# Designing a minibinder against a RadC family protein

The target is a RadC family protein from *Ligilactobacillus faecis*, possibly a single domain of it. Its binding site is mostly helical, with hydrophobic residues lying among charged ones.

Target sequence: MDLSKSGELRQKVNNYGAKQLEDAELLYLILAGIGTRSAEIFVKKYFEQHKFLGELCYYYKQDLVKSTLNETKQAQLLALAEFTRRYQSYARLTFGQFCSSKILGDYLVKRFGLQKQEKLWGIYLDTKNQLIAVEELFVGTLNAATVHPREVLGTALKYAAARFIVAHNHPSGQLEPSPNDIALTKRLKVCGEILGIPLLDHIIIGKDAYLSFSEAKILIN

Starting minibinder, 67 residues: MPREEWERLIRRLENRLERVKKMMEESGNSPSSSSDSSGTPPGYSPEILEEAAEIAEDFIEYLRKKL

The predicted pose of the binder on its target:
Amino acid sequence: MDLSKSGELRQKVNNYGAKQLEDAELLYLILAGIGTRSAEIFVKKYFEQHKFLGELCYYYKQDLVKSTLNETKQAQLLALAEFTRRYQSYARLTFGQFCSSKILGDYLVKRFGLQKQEKLWGIYLDTKNQLIAVEELFVGTLNAATVHPREVLGTALKYAAARFIVAHNHPSGQLEPSPNDIALTKRLKVCGEILGIPLLDHIIIGKDAYLSFSEAKILIN
Amino acid sequence: MPREEWERLIRRLENRLERVKKMMEESGNSPSSSSDSSGTPPGYSPEILEEAAEIAEDFIEYLRKKL
């Protein structure tokens, strides 16, 4: 990457906010301050091995033994990994040891209710139903051809999740599940049963409200 | 994640994969016209069993390359 890309990303943040950056752009911009070439190499290698920024929480000094990063750059990366771990701990304190559909649904509406594109998120929980991560798994219209259990449950395995919840938004604001939503949920539920990682709920996010499959007794009790 | 926790996860997934492969063999040998065996859960479709097996195999391979 060159200096014009860093400048373009900074202008994008200043003009439109950091939520407009993709994950790779965000990570690059954070790391570029110490060296743009080192940041580019690390970001490329990271996303060859990982899909989500949240997997930074697994980085400790021993994970950088084979890295070509100097000590200053390693310290910056390890600080970012620690920030990620502390953020995840804060999210656990907010939701406690269990997550009700109302608490989670209200949170998701506030965070994602204004999204203009249809997206799917995975919400991964430990054995105490504490939040491990919320990951954006897919962007676009949901159907069996575009959303695969491999991506949803593969991510759960990477987090060593005990259980998971899926959520997606309807940009229209309407909460009724489509036939595709129902078919996807059934497939994820069965695949999760087989793998020992049960699906606890599917949350549909509208503008000001949510629908929980569990509360509505659709496929999930 | 500590290496010991990843090794335990791999072993757990290998056990589940073995069970899934056994279910696939039973499904392939005889069509389930009725499932009235008491204490035996109903069979899963071959397509879902294959998908679950692939997910487990891919993750085991991923972890082994990391270790």
């Amino acid at each position: 990457m060159d200096l014009s890309k860093s400048g373009e990303l900074r202008q994008k943040v200043n003009n439109y906010g950091a939520k407009q950056l993709e994950d790779a752009e965000l990570l690059y911009l954070i790391l570029a301050g110490i060296g743009t070439r080192s940041a580019e190499i690390f970001v490329k290698k990271y996303f060859e091995q990982h899909k989500f920024l949240g997997e930074l929480c697994y980085y400790y000094k021993q994970d950088l033994v084979k890295s070509t990063l100097n000590e200053t750059k390693q310290a910056q990366l390890l600080a970012l990994a620690e920030f990620t771990r502390r953020y995840q701990s804060y999210a656990r304190l907010t939701f406690g040891q269990f997550c009700s559909s109302k608490i989670l649904g209200d949170y998701l509406v506030k965070r994602f209710g204004l999204q203009k594109q249809e997206k799917l998120w995975g919400i991964y929980l430990d054995t105490k139903n504490q939040l491990i991560a919320v990951e954006e798994l897919f962007v676009g219209t949901l159907n069996a051809a575009t959303v695969h259990p491999r991506e949803v449950l593969g991510t759960a395995l990477k987090y060593a999740a005990a259980r998971f919840i899926v959520a997606h938004n309807h940009p229209s604001g309407q909460l009724e599940p489509s036939p595709n939503d129902i078919a996807l949920t059934k497939r994820l539920k069965v695949c999760g049963e087989i793998l020992g990682i049960p699906l606890l709920d599917h949350i549909i996010i509208g503008k000001d409200a949510y629908l929980s499959f569990s509360e509505a007794k659709i496929l999930i009790n | 994640m500590p290496r010991e926790e990843w090794e335990r996860l791999i072993r757990r997934l290998e056990n589940r994969l073995e069970r899934v492969k056994k279910m696939m063999e039973e499904s392939g040998n005889s069509p389930s016209s009725s499932s009235d065996s008491s204490g035996t859960p109903p069979g899963y479709s071959p397509e879902i069993l294959e998908e679950a097996a692939e997910i487990a195999e891919d993750f085991i391979e991923y972890l082994r390359k990391k270790l």

The site includes target Pro149, Leu157, Val190, Ile194 and Leu195, along with the positively charged Arg150, Lys158 and Arg187. The binder meets it with two helices and a loop. All structures and binding effects here are computed, not measured in a laboratory. Each trial alters the parent, the best design so far, and is compared with it.

## Trial 1: R16Y

Q: Is the predicted effect of R16Y on affinity enhancing, neutral or detrimental?

A: Strongly detrimental. On binder helix 1, Arg16 hydrogen-bonds to the backbone of target Ile194 and rests against Leu195. The variant has no reliable pose, but a rigid ring may be a poor replacement for a long, flexible hydrogen-bond donor. The parent stays.

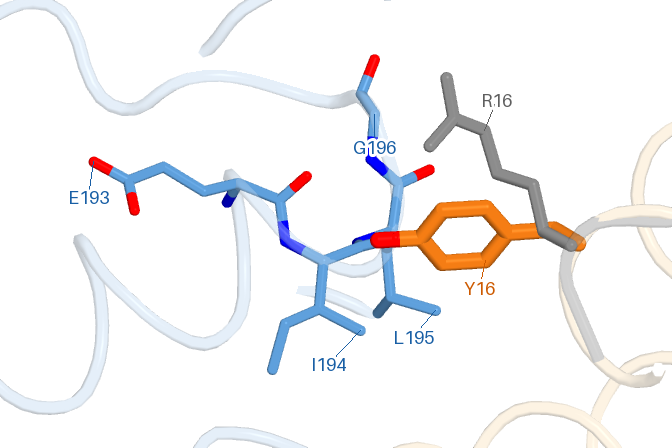
R16Y overlaid on the parent's pose, with the old side chain gray, the new one orange and target Glu193 to Gly196 blue. Dashes in these pictures mark polar contacts in a single prediction; the text counts only contacts that most of the models share.

## Trial 2: I55T

Q: Does I55T improve predicted binding?

A: No, it is a regression. Ile55, on binder helix 2, nestles among target Pro149, Arg150 and Leu195. The variant cannot be placed with confidence; threonine is probably too small and polar for this largely nonpolar patch. Ile55 is retained.

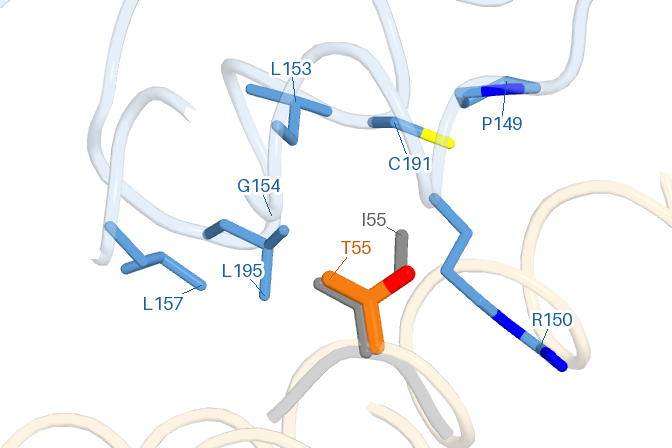
I55T amid target Pro149, Arg150, Leu153 and Leu195.

## Trial 3: L49I and L63Y

Q: How do L49I and L63Y look for binding?

A: Very promising: predicted binding improves greatly. On binder helix 2, residue 49 only grazes target Ile194 before and after. Binder Leu63 has no stable partner, whereas Tyr63 lies against target Leu157 and hydrogen-bonds to its backbone. Elsewhere, binder Leu9 and Phe59 gain contacts while Ile48 and Ile55 shed some.

Tyrosine's combination of ring and hydroxyl is the likelier explanation, though neither substitution is tested alone. Both enter the new parent.

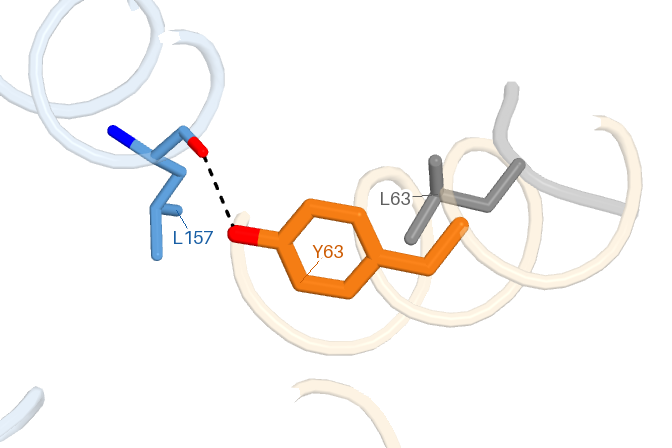
L63Y beside target Leu157.

## Trial 4: E51V and D58E

Q: Are E51V and D58E enhancing, neutral or detrimental for predicted affinity?

A: Enhancing. On binder helix 2, Glu51 touches target Pro149 and forms a salt bridge with Arg187. The binder's new Val51 meets target His148, and binder Glu47 takes over the bridge. Binder residue 58 lengthens but stays paired with target Arg150. The gain may come from adding nonpolar surface while both arginines keep acidic partners. Both substitutions carry forward.

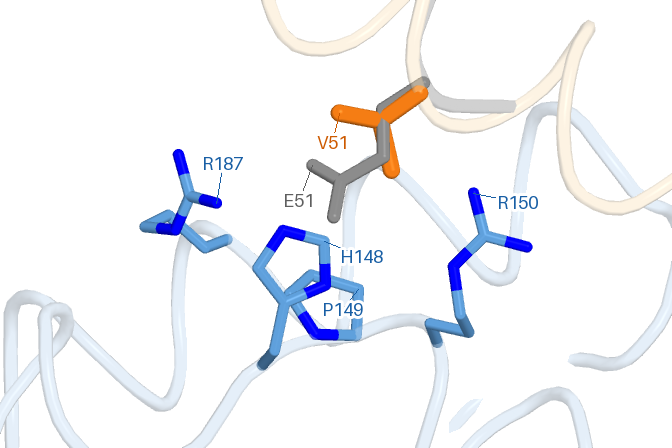
E51V with target His148, Pro149, Arg150 and Arg187.

## Trial 5: R16K and E54L

Q: Do R16K and E54L represent an improvement?

A: No, a large predicted regression. In this parent, binder Arg16 bonds to the backbone of target Glu193, and binder Glu54, on helix 2, pairs with target Arg150. No dependable pose emerges for the variant. Lysine lacks arginine's broad hydrogen-bonding head and leucine cannot form a salt bridge, so either could be responsible. Neither is kept.

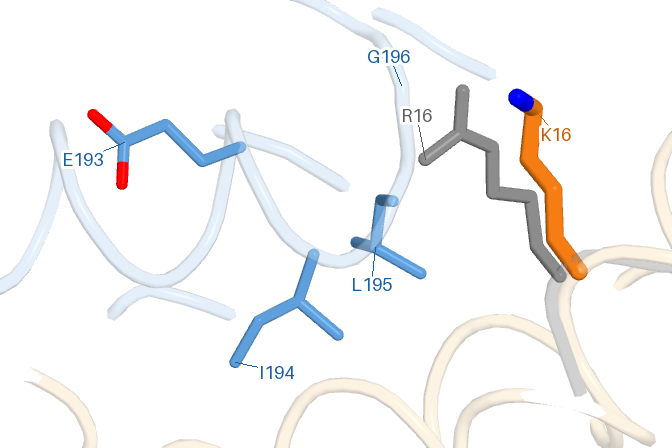
R16K overlaid on the parent's pose, near target Glu193 to Gly196.

## Trial 6: I55P and F59Y

Q: What is the outlook for I55P with F59Y?

A: Very poor; modelled binding deteriorates sharply. Binder residue 55 keeps target Arg150 but trades Pro149 and Leu195 for Leu153. One helical turn along, binder residue 59 keeps target Leu157 but trades Gly154 and Lys158 for Phe52. Proline lacks the backbone hydrogen that helices rely on, so it may distort helix 2. The parent stands.

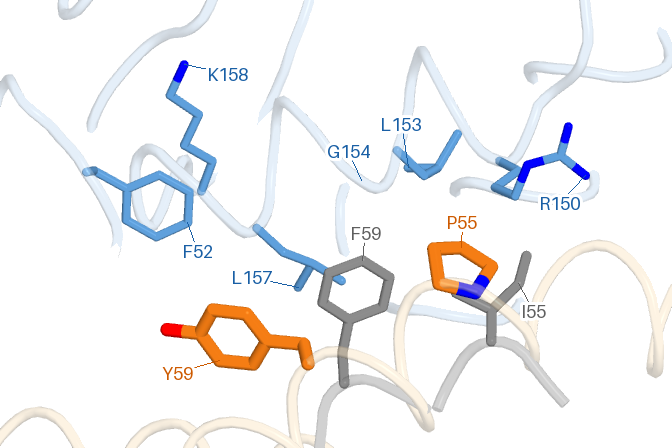
I55P and F59Y near target Phe52, Arg150, Leu153 and Leu157, with the parent overlaid on the new pose.

## Trial 7: Y44R and F59Y

Q: How would you classify the effect of Y44R with F59Y?

A: Neutral for predicted affinity. In the binder's loop, Tyr44 covers target Val190 and Ile194 and hydrogen-bonds to Glu193; arginine there makes no lasting contact. Binder Tyr59 matches phenylalanine's contacts with target Gly154, Leu157 and Lys158. The contacts do not explain why the loop's loss is tolerated. Neither substitution is adopted.

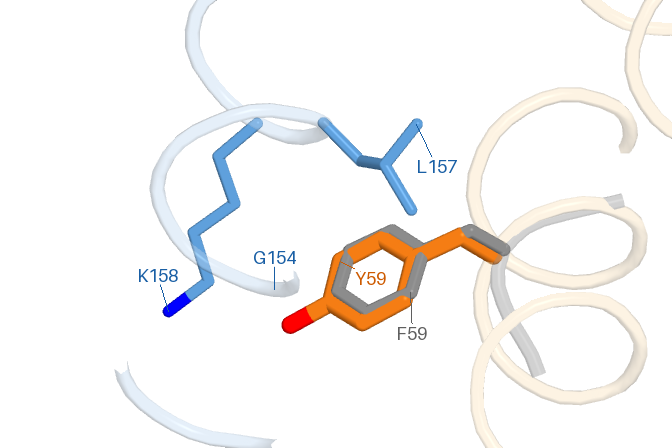
F59Y against target Gly154, Leu157 and Lys158.

## Trial 8: I48L and Y63V

Q: Is the variant with I48L and Y63V an improvement?

A: No; predicted binding is about the same. On binder helix 2, residue 48 keeps target Val190 but loses Cys191, and binder Val63 gives up tyrosine's hold on target Leu157. New packing by binder Tyr44, Ile55 and Glu58 may compensate. The Tyr63 hydrogen bond thus appears dispensable in this setting. The parent is unchanged.

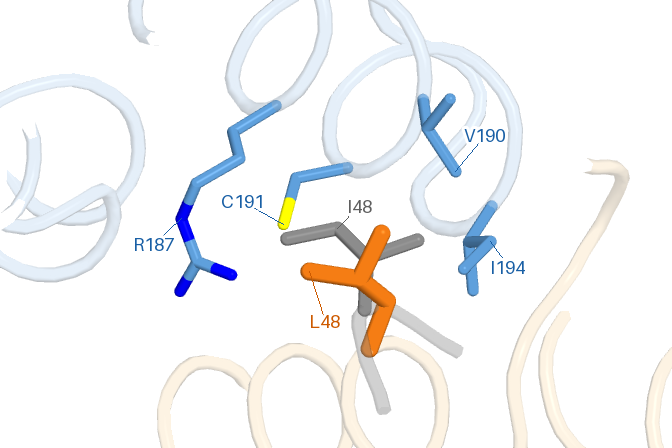
I48L near target Val190 and Cys191, with the parent overlaid on the new pose.

## Trial 9: Y62W

Q: How does Y62W look for binding?

A: Promising: computed binding improves. Near the end of binder helix 2, either ring leans on target Lys158, and the larger tryptophan may cover more of the lysine's hydrocarbon stem. Binder Ile48 also reaches target Arg187, while binder Arg16 loses its bond to the target Glu193 backbone. This variant becomes the parent.

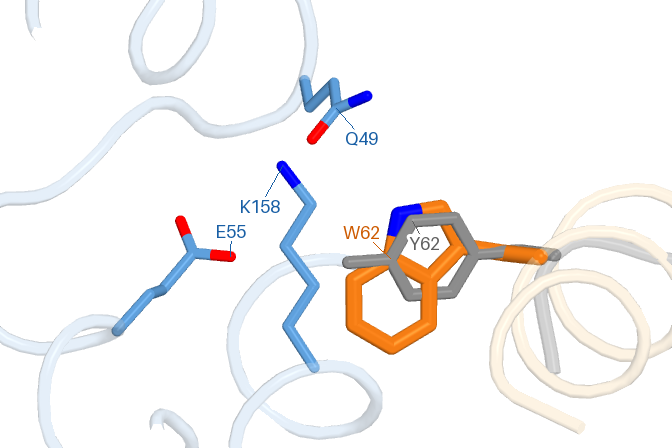
Y62W near target Gln49, Glu55 and Lys158, with the earlier binder overlaid on the new pose.

## Trial 10: I48Q and F59T

Q: Is I48Q with F59T predicted to be enhancing, neutral or detrimental?

A: Detrimental. Binder Ile48 touches target Arg187, Val190 and Cys191, but glutamine retains only Val190. Binder Thr59 keeps target Leu157 and loses Gly154 and Lys158. Thinning the nonpolar packing in both places at once may account for the decline. The pair is dropped.

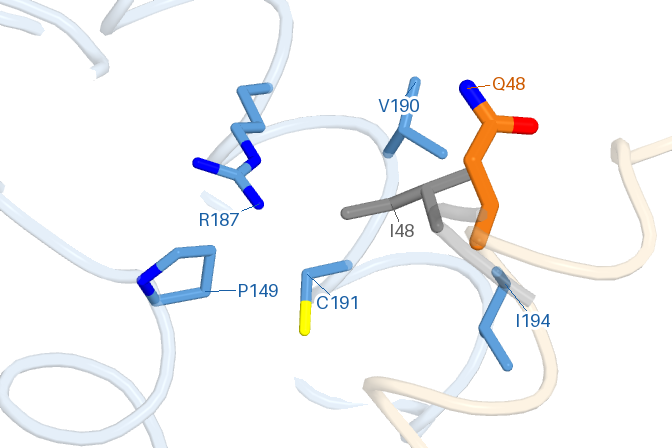
I48Q among target Arg187, Val190 and Cys191.

## Trial 11: I55F

Q: Does I55F improve binding to the target?

A: No, the prediction is a large regression. Binder Ile55 fits against target Pro149, Arg150 and Leu195, while the variant finds no convincing pose. Since both threonine and phenylalanine fare worse, this position seems to need the right shape as well as hydrophobicity. Ile55 stays.

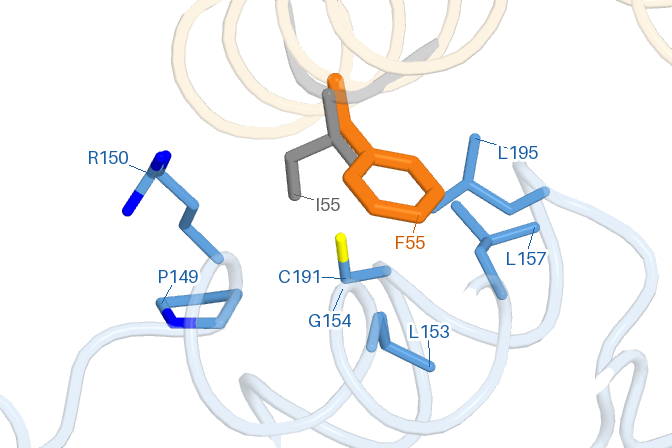
I55F overlaid on the parent's pose, among target Pro149, Arg150 and Leu195.

## Trial 12: L13A and I49M

Q: How does binding fare with L13A and I49M?

A: Very poorly; it is predicted to deteriorate greatly. Leu13, on binder helix 1, presses against target Leu157, a contact the short alanine cannot sustain. Binder residue 49 still only brushes target Ile194. Lost leucine packing is the more plausible cause, though it is not isolated. Both substitutions are discarded.

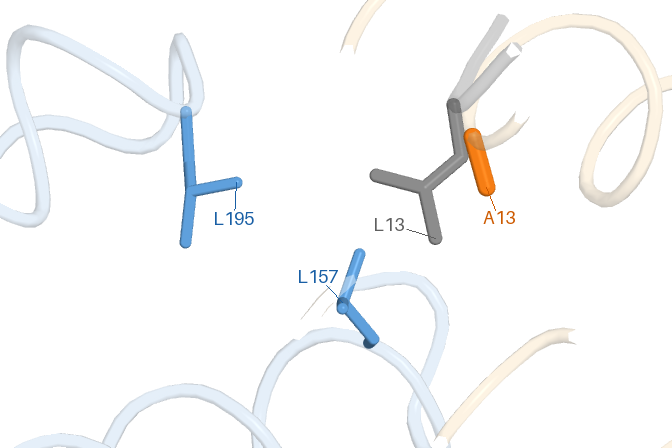
L13A near target Leu157 and Leu195.

## Trial 13: F59T

Q: Is F59T alone enhancing, neutral or detrimental?

A: Neutral for predicted affinity. Binder residue 59 again keeps only target Leu157. Meanwhile, binder Val20 and Ile48 pick up target Ile194, and binder Glu54 forms a salt bridge with target Arg150, perhaps offsetting the missing ring. F59T by itself therefore does not explain trial 10. The parent keeps Phe59.

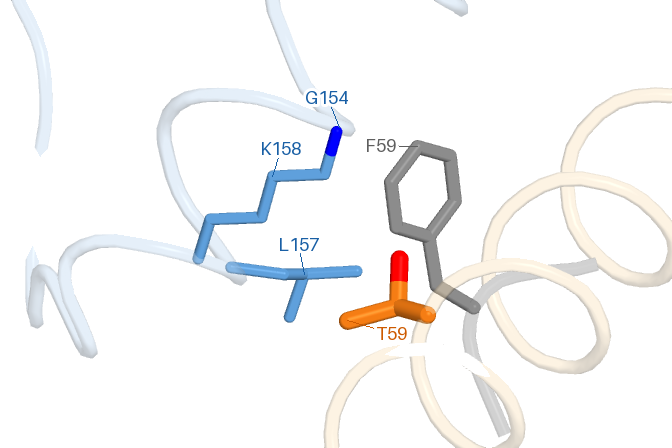
F59T beside target Gly154, Leu157 and Lys158.

## Trial 14: F59V

Q: Does F59V represent an improvement?

A: No; modelled binding is neither clearly better nor worse. Binder Val59 reaches target Gly154, Leu157 and Lys158 as phenylalanine does, again suggesting that an aromatic ring is optional here. The parent remains.

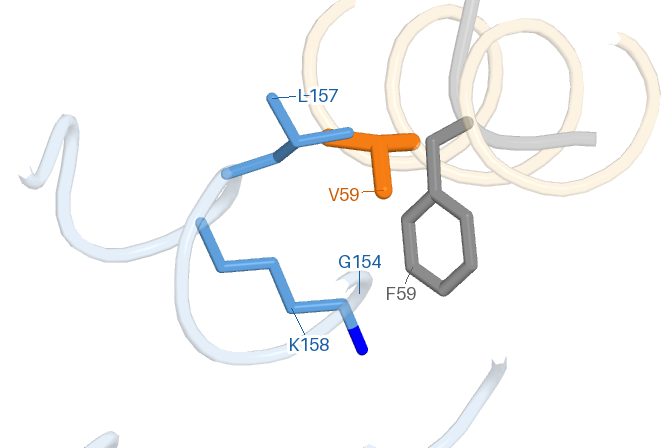
F59V facing target Gly154, Leu157 and Lys158.

## Trial 15: E47M and I48V

Q: How do E47M and I48V look for binding?

A: Poor; predicted binding deteriorates. On binder helix 2, uncharged Met47 forfeits the salt bridge to target Arg187. Binder Val48 keeps target Val190 but exchanges Arg187 and Cys191 for Ile194, and binder Tyr63 leaves target Leu157. Withdrawing both the charge pairing and the packing at Arg187 may be the cost. Neither substitution carries forward.

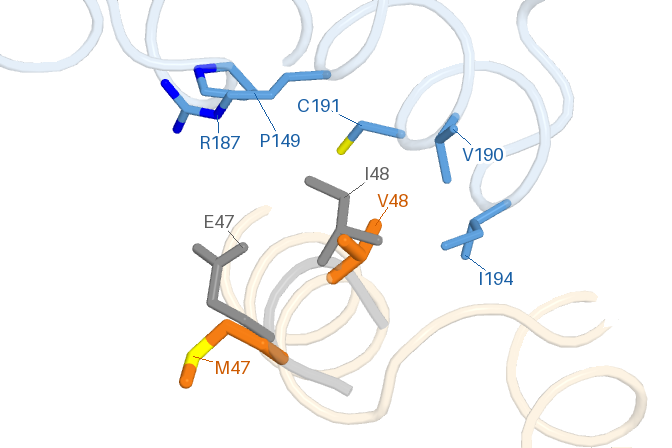
E47M and I48V near target Arg187, Val190, Cys191 and Ile194.

## Trial 16: L9R and I48Q

Q: How would you classify L9R with I48Q?

A: Neutral for computed affinity. On binder helix 1, Arg9 touches target Ala160 as leucine does, possibly through its nonpolar stem. Binder Gln48 again holds only target Val190, and binder Tyr63 disengages from target Leu157. New hydrogen bonds, from binder Arg16 to the target Glu193 backbone and from the binder Trp62 backbone to target Gln49, may balance these losses. The parent is retained.

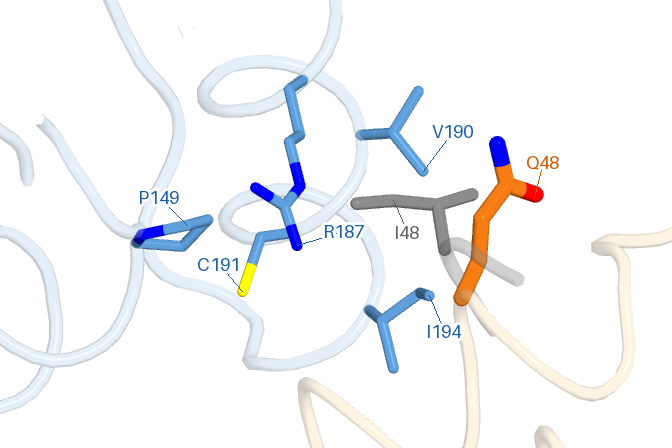
I48Q beside target Arg187, Val190 and Cys191.

## Trial 17: R16Y and E58L

Q: Do R16Y and E58L improve predicted binding?

A: No, they bring a large regression. Binder Arg16 bonds to the target Ile194 backbone and lies along Leu195 and Gly196; tyrosine merely rests on Ile194. Binder Leu58 loses glutamate's salt bridge and scarcely reaches target Arg150. R16Y was damaging alone in trial 1, so the share due to E58L is uncertain. Both are rejected.

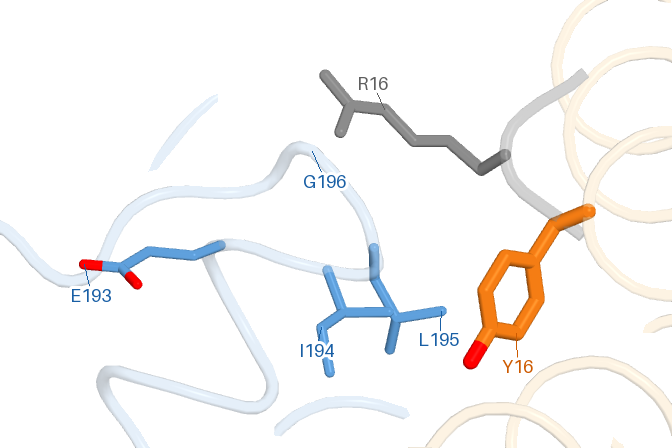
R16Y alongside target Glu193 to Gly196.

## The resulting design

The best design carries L49I, E51V, D58E, Y62W and L63Y. It is predicted to bind far better than the starting design, and its interface is modelled with confidence.

Final sequence: MPREEWERLIRRLENRLERVKKMMEESGNSPSSSSDSSGTPPGYSPEIIEVAAEIAEEFIEWYRKKL

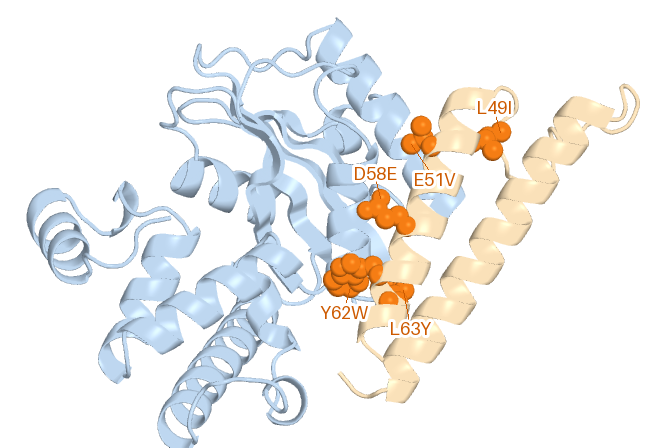
The whole final complex, with the target pale blue, the binder pale orange and the substituted side chains as orange spheres.

## What this target wants from a binder

The predictions favor a well-fitted hydrophobic center: binder Ile55 against target Pro149, Arg150 and Leu195, and probably binder Leu13 against target Leu157. They also favor arginine at binder position 16, where it can hydrogen-bond to the target backbone around Ile194.

Around this center, the preferred design pairs binder Glu47 and Glu58 with target Arg187 and Arg150, although neither bridge is tested alone. Tryptophan outperforms tyrosine at binder position 62, against target Lys158. Binder Tyr63 accompanies a large predicted gain but is not always needed. Binder position 59 is more forgiving, accepting valine or threonine, and positions 9, 44 and 48 tolerate some changes in combination.

The predictions argue against threonine, phenylalanine or proline at binder position 55 and against replacing Arg16. Paired substitutions also caution against shortening Leu13, making the acids at 47, 54 or 58 hydrophobic, and making 48 and 59 polar together.